# Designing a minibinder for Cys-tRNA(Pro)/Cys-tRNA(Cys) deacylase

The target is bacterial Cys-tRNA(Pro)/Cys-tRNA(Cys) deacylase.

Target sequence: MGKKRSTKRAATSAATPAIAACIAAGIPHTVFQFPHSDDHFGEEAALWLGEHHGVEPGRIFKTLVVDLHGKRTGLAVAVVPVTGRLNLKAAAKALGAAKAELADPAAASRSSGYVVGGISPLGQKRALPTVIDSSARDHATVFVSGGRRGLDVELSPVDLAALTGALFADVGER

Starting binder: QEESIKELELWGYANFIRFRNILKKRPGGDYSEEIQEKIDKILENFKKRFSPEEIEEALKKYLQ

Structure prediction before any mutation:
């Protein structure tokens, strides 16, 4: 008798562009709502999902916006496990750029349409090139932000890639 | 409320098409057959749920 999941019942109260994209695409997904604090972005999902649902931290992914330079320029999205860091050189290579750096937080918010700490790779305001760390393929499902703090969406990595136009590449570091 | 959800779903579809278009233009497009089949299924399901006119209007409105 776990905490309430509300794939169907949370559509109005938890509706975000990320959840709308999943619904519009007709893909299987589960929405999780959890308590959050002001101080520990990203870790809250891992702790709560681990404690209440037995979720391995490596199945939980964070979304980073990067700024590309050189051959390809502009903003892009990288999705890597919360347990690790983004390898910027690998991200640049995977995305066809000479260099990548973390984007300015204000630019990331403007581009994605989300607030920092709740950026989802799903349903972003602007369509951006996206890379997902290949470790996502090791799992039947993974968790990403649902578009605000305290909200995660569980879905298969193949569906995530299809919804975002992402490629898989080794872009995460332990 | 129902109209708001429908509009949000159509916006989501437009973004999905935008991402797919980026994918088609990407050098060394590495999509597996599995992912391509999933993309095709998503497109077919969407066509069952919305009229061609609704889809075209959403693309015109949101795909810029």
């Amino acid at each position: 008798m776990g905490k309430k999941r509300s794939t169907k019942r949370a559509a109005t109260s938890a509706a975000t562009p990320a959840i709308a994209a999943c619904i519009a695409a007709g893909i299987p997904h589960t929405v999780f709502q959890f308590p959050h604090s002001d101080d520990h972005f990203g870790e809250e999902a891992a702790l709560w999902l681990g404690e209440h649902h037995g979720v391995e931290p490596g199945r939980i992914f964070k979304t980073l916006v990067v700024d590309l330079h050189g051959k390809r320029t502009g903003l892009a999205v990288a999705v890597v496990p919360v347990t690790g860091r983004l390898n910027l050189k690998a991200a640049a290579k995977a995305l066809g750029a000479a260099k990548a750096e973390l984007a300015d937080p204000a630019a990331a918010s403007r581009s994605s349409g989300y607030v920092v700490g709740g950026i989802s790779p799903l349903g972003q305001k602007r369509a951006l090139p996206t890379v997902i760390d290949s470790s996502a393929r090791d799992h039947a499902t993974v968790f990403v932000s649902g578009g605000r703090r305290g909200l995660d969406v569980e879905l298969s990595p193949v569906d995530l890639a299809a919804l975002t136009g992402a490629l898989f590449a080794d872009v995460g570091e332990r | 409320q129902e109209e708001s959800i429908k509009e949000l779903e159509l916006w989501g579809y437009a973004n999905f098409i935008r991402f797919r278009n980026i994918l088609k233009k990407r050098p060394g497009g590495d999509y597996s057959e599995e992912i391509q089949e999933k993309i095709d299924k998503i497109l077919e399901n969407f066509k069952k749920r919305f009229s061609p006119e609704e889809i075209e209007e959403a693309l015109k409105k949101y795909l810029q």

All structures and binding outcomes here are computed, with no experiment behind them.

## Ile35 to Glu, Phe46 to Tyr

Problem: Both replacements fall in the second helix of the starting binder, which has no reliable pose to read contacts from. Do they affect predicted binding at all?

Solution: Yes, they weaken it, and the start remains the current lead. This candidate also lacks a dependable pose.

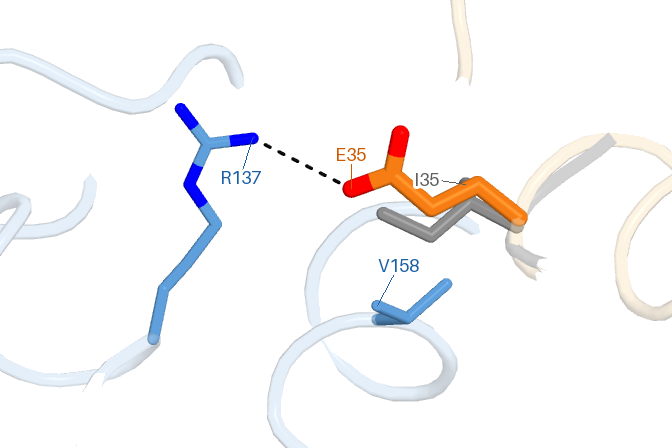
Ile35 to Glu (old side chain gray, new orange) with target Arg137 and Val158 (blue). Here and below, any dashes link polar atoms that lie close in one sampled model; the description keeps to bonds found in a majority of the models.

## Phe16 to His, Glu34 to Phe

Problem: The binder's first helix trades a greasy ring for a polar one, while its second swaps an acid for a ring. Does the candidate gain or lose predicted affinity?

Solution: It loses affinity and is dropped. No trustworthy contacts exist to explain why.

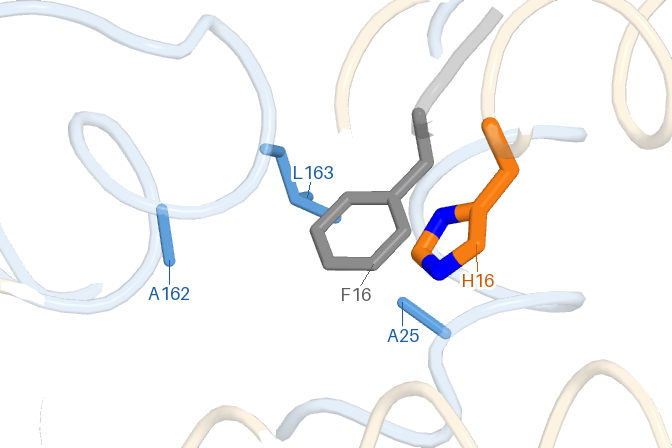
Phe16 to His with target Ala25, Ala162 and Leu163.

## Leu8 to Gln, Glu9 to Arg, Ile42 to Tyr

Problem: Two first-helix replacements accompany a bulkier residue in the second. Is this candidate predicted to bind less or more avidly?

Solution: Less avidly, so the start stays. Its placement remains uncertain.

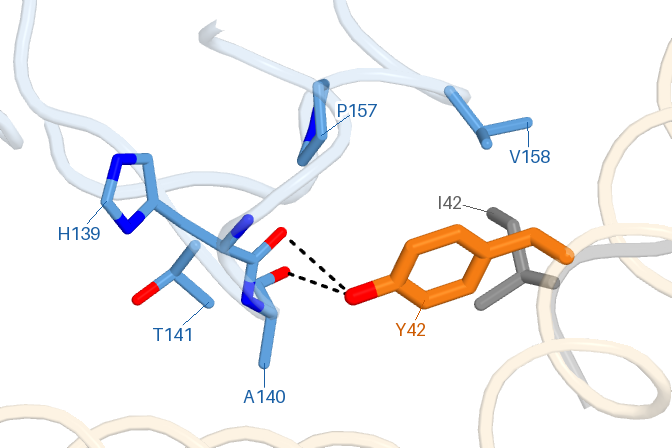
Ile42 to Tyr with target His139, Pro157 and Val158.

## Phe19 to Lys, Arg49 to Leu

Problem: The first helix gains a positive charge and the second loses one. How does predicted affinity change?

Solution: It probably falls, again without a clear pose. Neither replacement is kept.

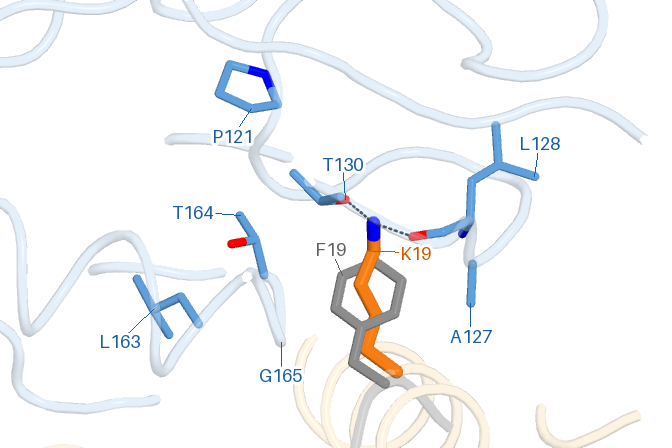
Phe19 to Lys with target Ala127, Leu128 and Thr164.

## Gln1 to Glu, Arg26 to Leu

Problem: These sit at the binder's N-terminus and in the loop between its helices. If built, would this candidate beat the current lead?

Solution: Probably not; they are predicted to be even. The pose is unresolved, and the start stays.

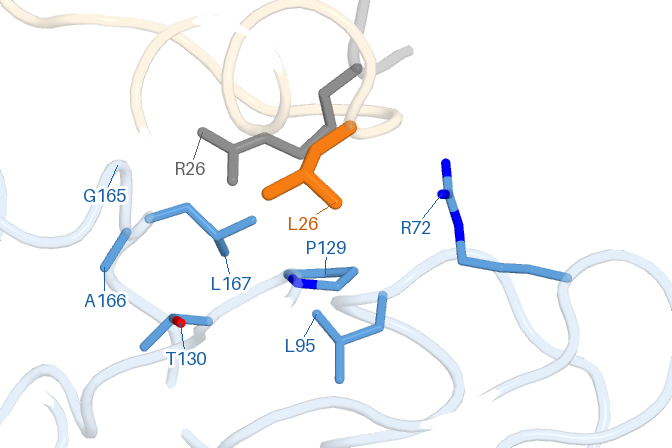
Arg26 to Leu with target Leu95, Pro129 and Leu167.

## Gln1 to Asp, Glu9 to Arg, Arg26 to Tyr

Problem: The terminus turns acidic, a first-helix charge reverses and the loop gains a ring. Does this alter predicted binding?

Solution: Not really. The candidate finds no convincing pose and is set aside.

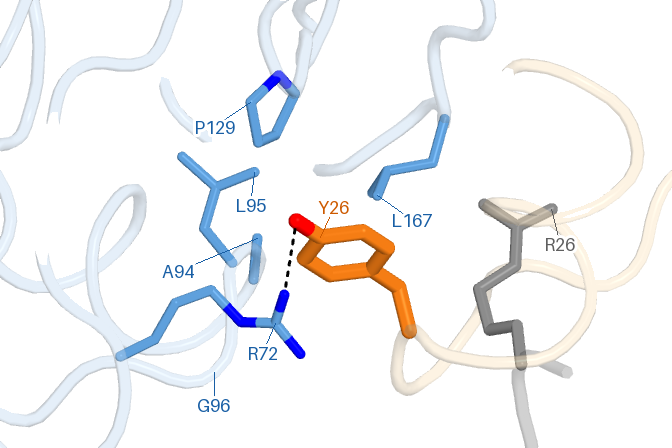
Arg26 to Tyr with target Arg72, Pro129 and Leu167.

## Trp11 to Arg, Lys38 to Arg

Problem: Each helix receives an arginine where contacts are still unknown. Is predicted affinity gained or lost?

Solution: It rises sharply, and this well-placed candidate becomes the current lead. Binder Arg11 hydrogen-bonds to the backbone of target Gly123 and rests against target Lys125. Binder Arg38 lies on target Val158 and forms a salt bridge with target Asp159. Arginine's reach and multiple hydrogen-bond donors may anchor both helices, though neither replacement earns credit alone.

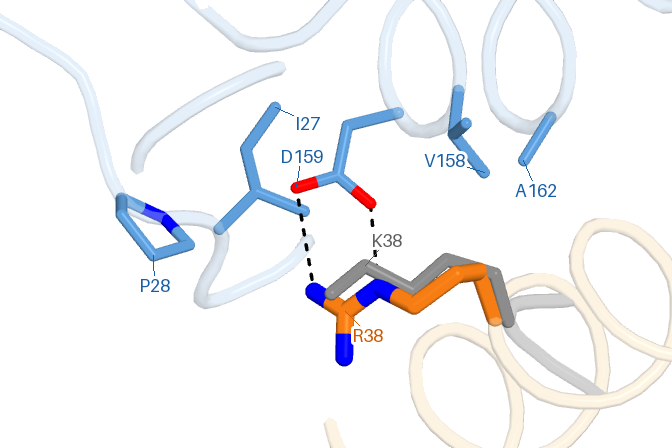
Lys38 to Arg with target Val158, Asp159 and Ala162.

## Glu9 to Asn, Arg11 to Lys, Arg49 to Lys

Problem: Binder Glu9 touches target Ala20 and Ala24, binder Arg11 holds target Gly123 and Lys125, and binder Arg49 meets target Ala24. Is predicted binding less or more avid with these replacements?

Solution: Far less avid, so they are discarded. The pose becomes unreliable despite both positive charges surviving, suggesting that side-chain shape or hydrogen bonding matters.

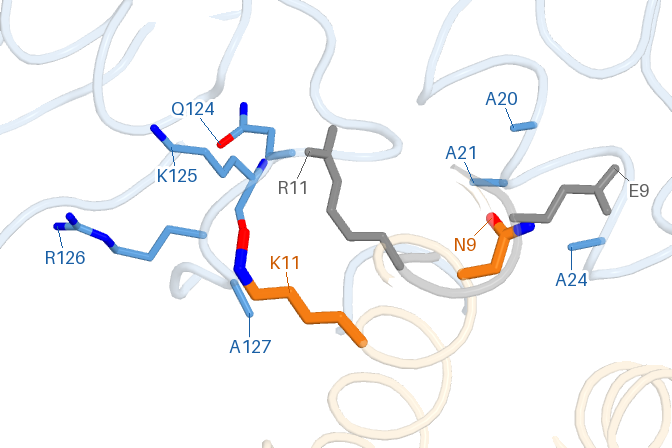
Glu9 to Asn and Arg11 to Lys with target Ala20, Ala24 and Lys125.

## Phe19 to Met, Asn45 to Phe, Arg49 to Tyr

Problem: Binder Phe19 covers target Ala127, Leu128 and Leu163 through Gly165. Binder Asn45 hydrogen-bonds to target Ala25's backbone, and binder Arg49 touches target Ala24. What happens to predicted affinity?

Solution: It probably drops, and the current lead stands. Met19 trades target Leu163 for Pro129, and Tyr49 shifts to target Arg9. Phe45 lies along target Ala24 through Gly26 but cannot make asparagine's hydrogen bond. Binder Arg11 and Tyr31 also lose backbone bonds, so added packing may not repay the polar losses.

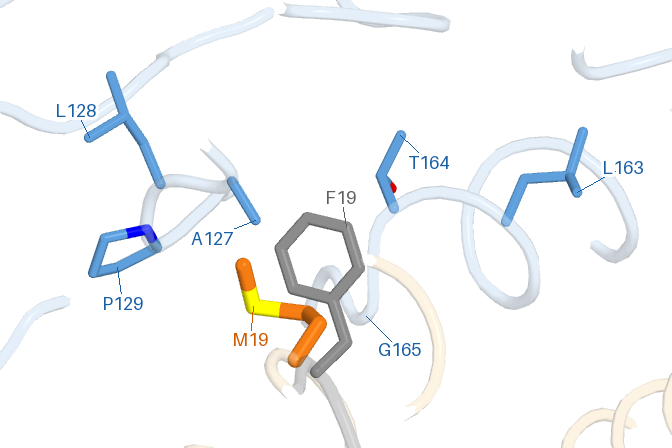
Phe19 to Met with target Ala127, Pro129 and Thr164.

## Glu9 to Gln, Phe16 to Tyr, Arg38 to Glu

Problem: Binder Glu9 contacts target Ala20 and Ala24, binder Phe16 sits on target Leu163, and binder Arg38 pairs with target Asp159. Would this candidate outdo the current lead?

Solution: No, it is predicted to fall far short, with no dependable pose, and is dropped. Placing an acid opposite target Asp159 is a plausible cause, though the other replacements may contribute.

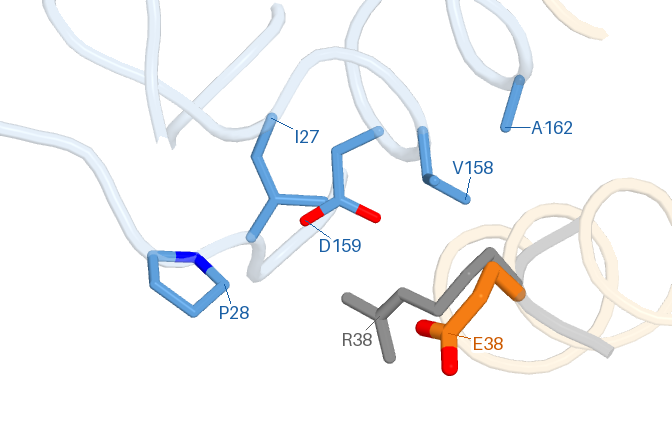
Arg38 to Glu with target Val158 and Asp159.

## Leu8 to Ser, Asn15 to Thr

Problem: Binder Leu8 nestles against target Pro17 and Ala20. Binder Asn15 touches target Ala127 and bonds to target Gln124's backbone. Do the replacements matter to predicted binding?

Solution: Yes, they greatly weaken it, leaving no reliable pose, and are not kept. Serine offers little hydrophobic surface, and threonine may not reach the target backbone.

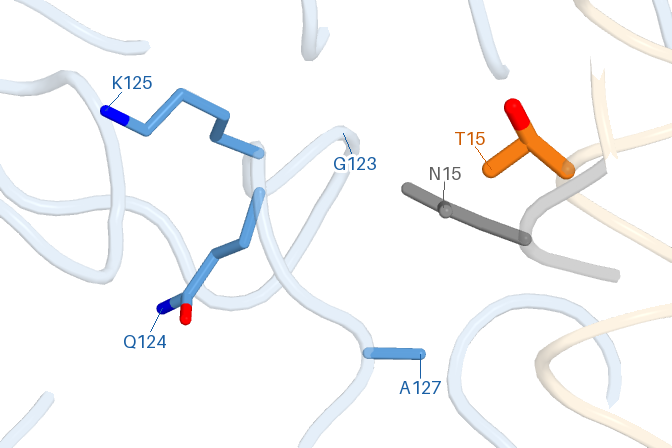
Asn15 to Thr with target Gln124, Lys125 and Ala127.

## Lys25 to Ser, Tyr31 to Asp

Problem: Binder Lys25, ending the first helix, has no lasting target contact. In the binder's loop, Tyr31 bonds to the backbone of target Ala161, Gly165 and Ala166. Does predicted affinity rise or fall?

Solution: It rises, making this the current lead. Neither new residue holds the target steadily, and binder Phe19 loses target Leu128, so the contacts do not explain the gain.

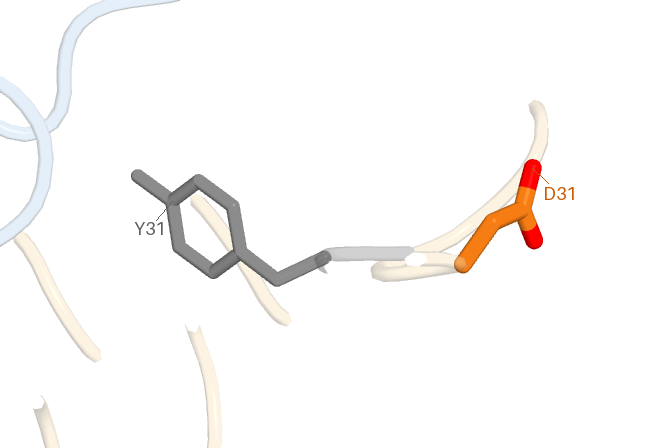
Tyr31 to Asp, with no target residue near enough to draw.

## Leu8 to Val, Phe19 to Tyr

Problem: Binder Leu8 touches target Pro17 and Ala20, while binder Phe19 spans target Ala127 and Leu163 through Gly165. Is the candidate predicted to bind less or more avidly?

Solution: About equally, so the current lead stays. Val8 retains only target Pro17, Tyr19 keeps the ring's contacts, and binder Arg11 adds a bond to target Gln124's backbone. These replacements probably preserve enough of the original packing.

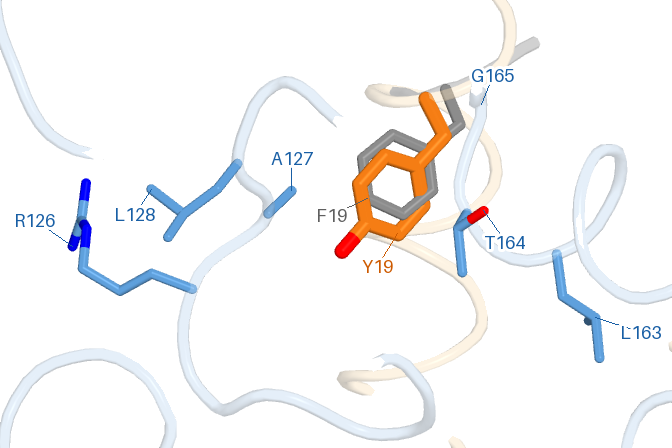
Phe19 to Tyr with target Ala127, Leu163 and Thr164.

## Phe16 to Trp, Phe19 to Leu, Arg49 to Tyr

Problem: Binder Phe16 rests on target Leu163, binder Phe19 around target Ala127 and Thr164, and binder Arg49 on target Ala24. How is predicted affinity affected?

Solution: It probably plunges, and the candidate, lacking a credible pose, is dropped. Tryptophan may crowd target Leu163, but no replacement is isolated.

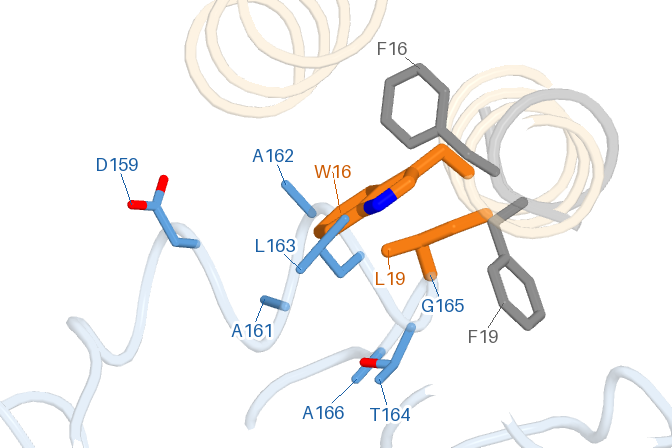
Phe19 to Leu and Phe16 to Trp with target Leu163 and Thr164.

## Phe19 to Lys, Arg26 to Met, Ile39 to Ala

Problem: Binder Phe19 covers target Ala127 and Leu163 through Gly165. Binder Arg26 grazes target Leu167, and second-helix Ile39 presses on target Ala162. Would this candidate beat the current lead?

Solution: Most likely, by a wide predicted margin, and it takes over. Lys19 keeps target Ala127 and Thr164, Met26 settles on target Pro129 and Leu167, and Ala39 only brushes target Ala162. Binder Asn15 gains a bond to target Lys125's backbone, and binder Ile22 reaches target Ala127 and Pro129.

Methionine plausibly suits this greasy patch, and reduced bulk may let the binder sit closer. Lys19 also appeared in an earlier losing candidate, so context seems to matter.

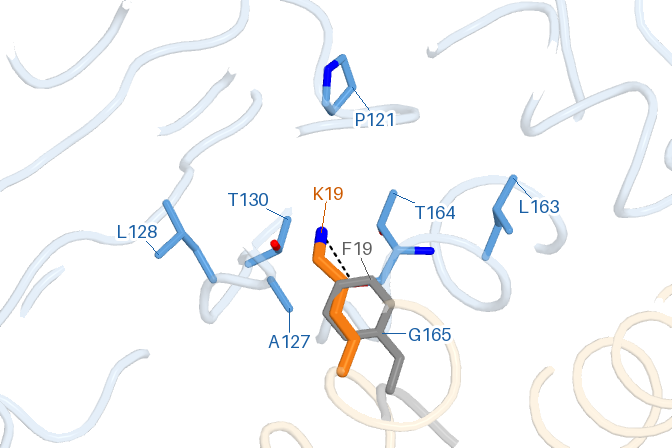
Phe19 to Lys with target Ala127, Leu128 and Thr164.

## Lys19 to Tyr, Met26 to Leu

Problem: Binder Lys19 touches target Ala127 and Thr164, and binder Met26 touches target Pro129 and Leu167. Do these replacements change predicted binding?

Solution: Not really, and the current lead stays. Tyr19 adds target Gly165, Leu26 adds target Arg72 and Leu95, and binder Arg11 bonds to target Gly123, while binder Leu23 loses target Leu167. Both positions appear to tolerate alternatives.

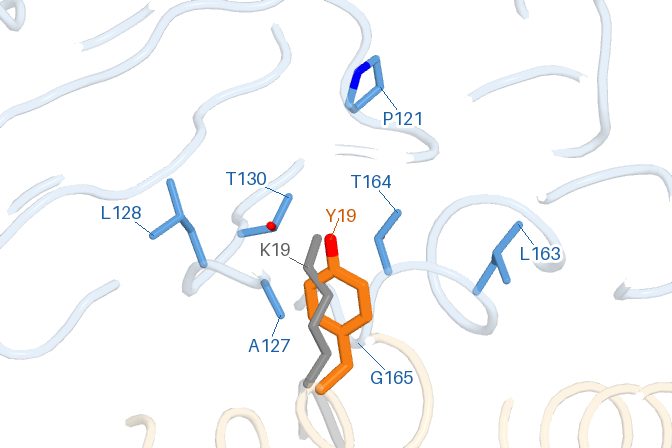
Lys19 to Tyr with target Ala127, Thr164 and Gly165.

## What the target wants

The best design carries Arg11, Lys19, Ser25, Met26, Asp31, Arg38 and Ala39, with a confident pose and far better predicted binding than the start.

Final binder: QEESIKELELRGYANFIRKRNILKSMPGGDDSEEIQERADKILENFKKRFSPEEIEEALKKYLQ

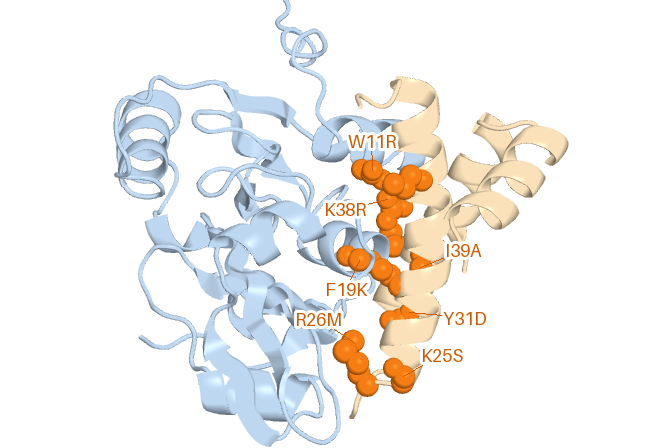
The final complex, with target pale blue, binder pale orange and replaced side chains as orange spheres.

The predictions favor binder Arg11 beside target Lys125 and binder Arg38 opposite target Asp159. Binder Asn15 and Asn45 supply amides that grip the target backbone at Gln124, Lys125 and Ala25. In the final model, binder Ser25 also bonds to target Arg72, and binder Glu34 pairs with target Arg137.

Hydrophobic side chains fill much of the rest. Binder Leu8 meets target Pro17, while binder Phe16, Ile35, Ile42 and Phe46 cover the surface around target Ala162 and Leu163. Binder Ile22, Leu23 and Met26 cover target Pro129 and Leu167, with leucine also tolerated at binder position 26. Binder position 19 accepts lysine or tyrosine.

The predictions discourage an acid at binder position 38, lysine at 11, serine at 8, and replacing Phe16, Arg49 or either asparagine. Each was tried only alongside other replacements, so these warnings are tentative.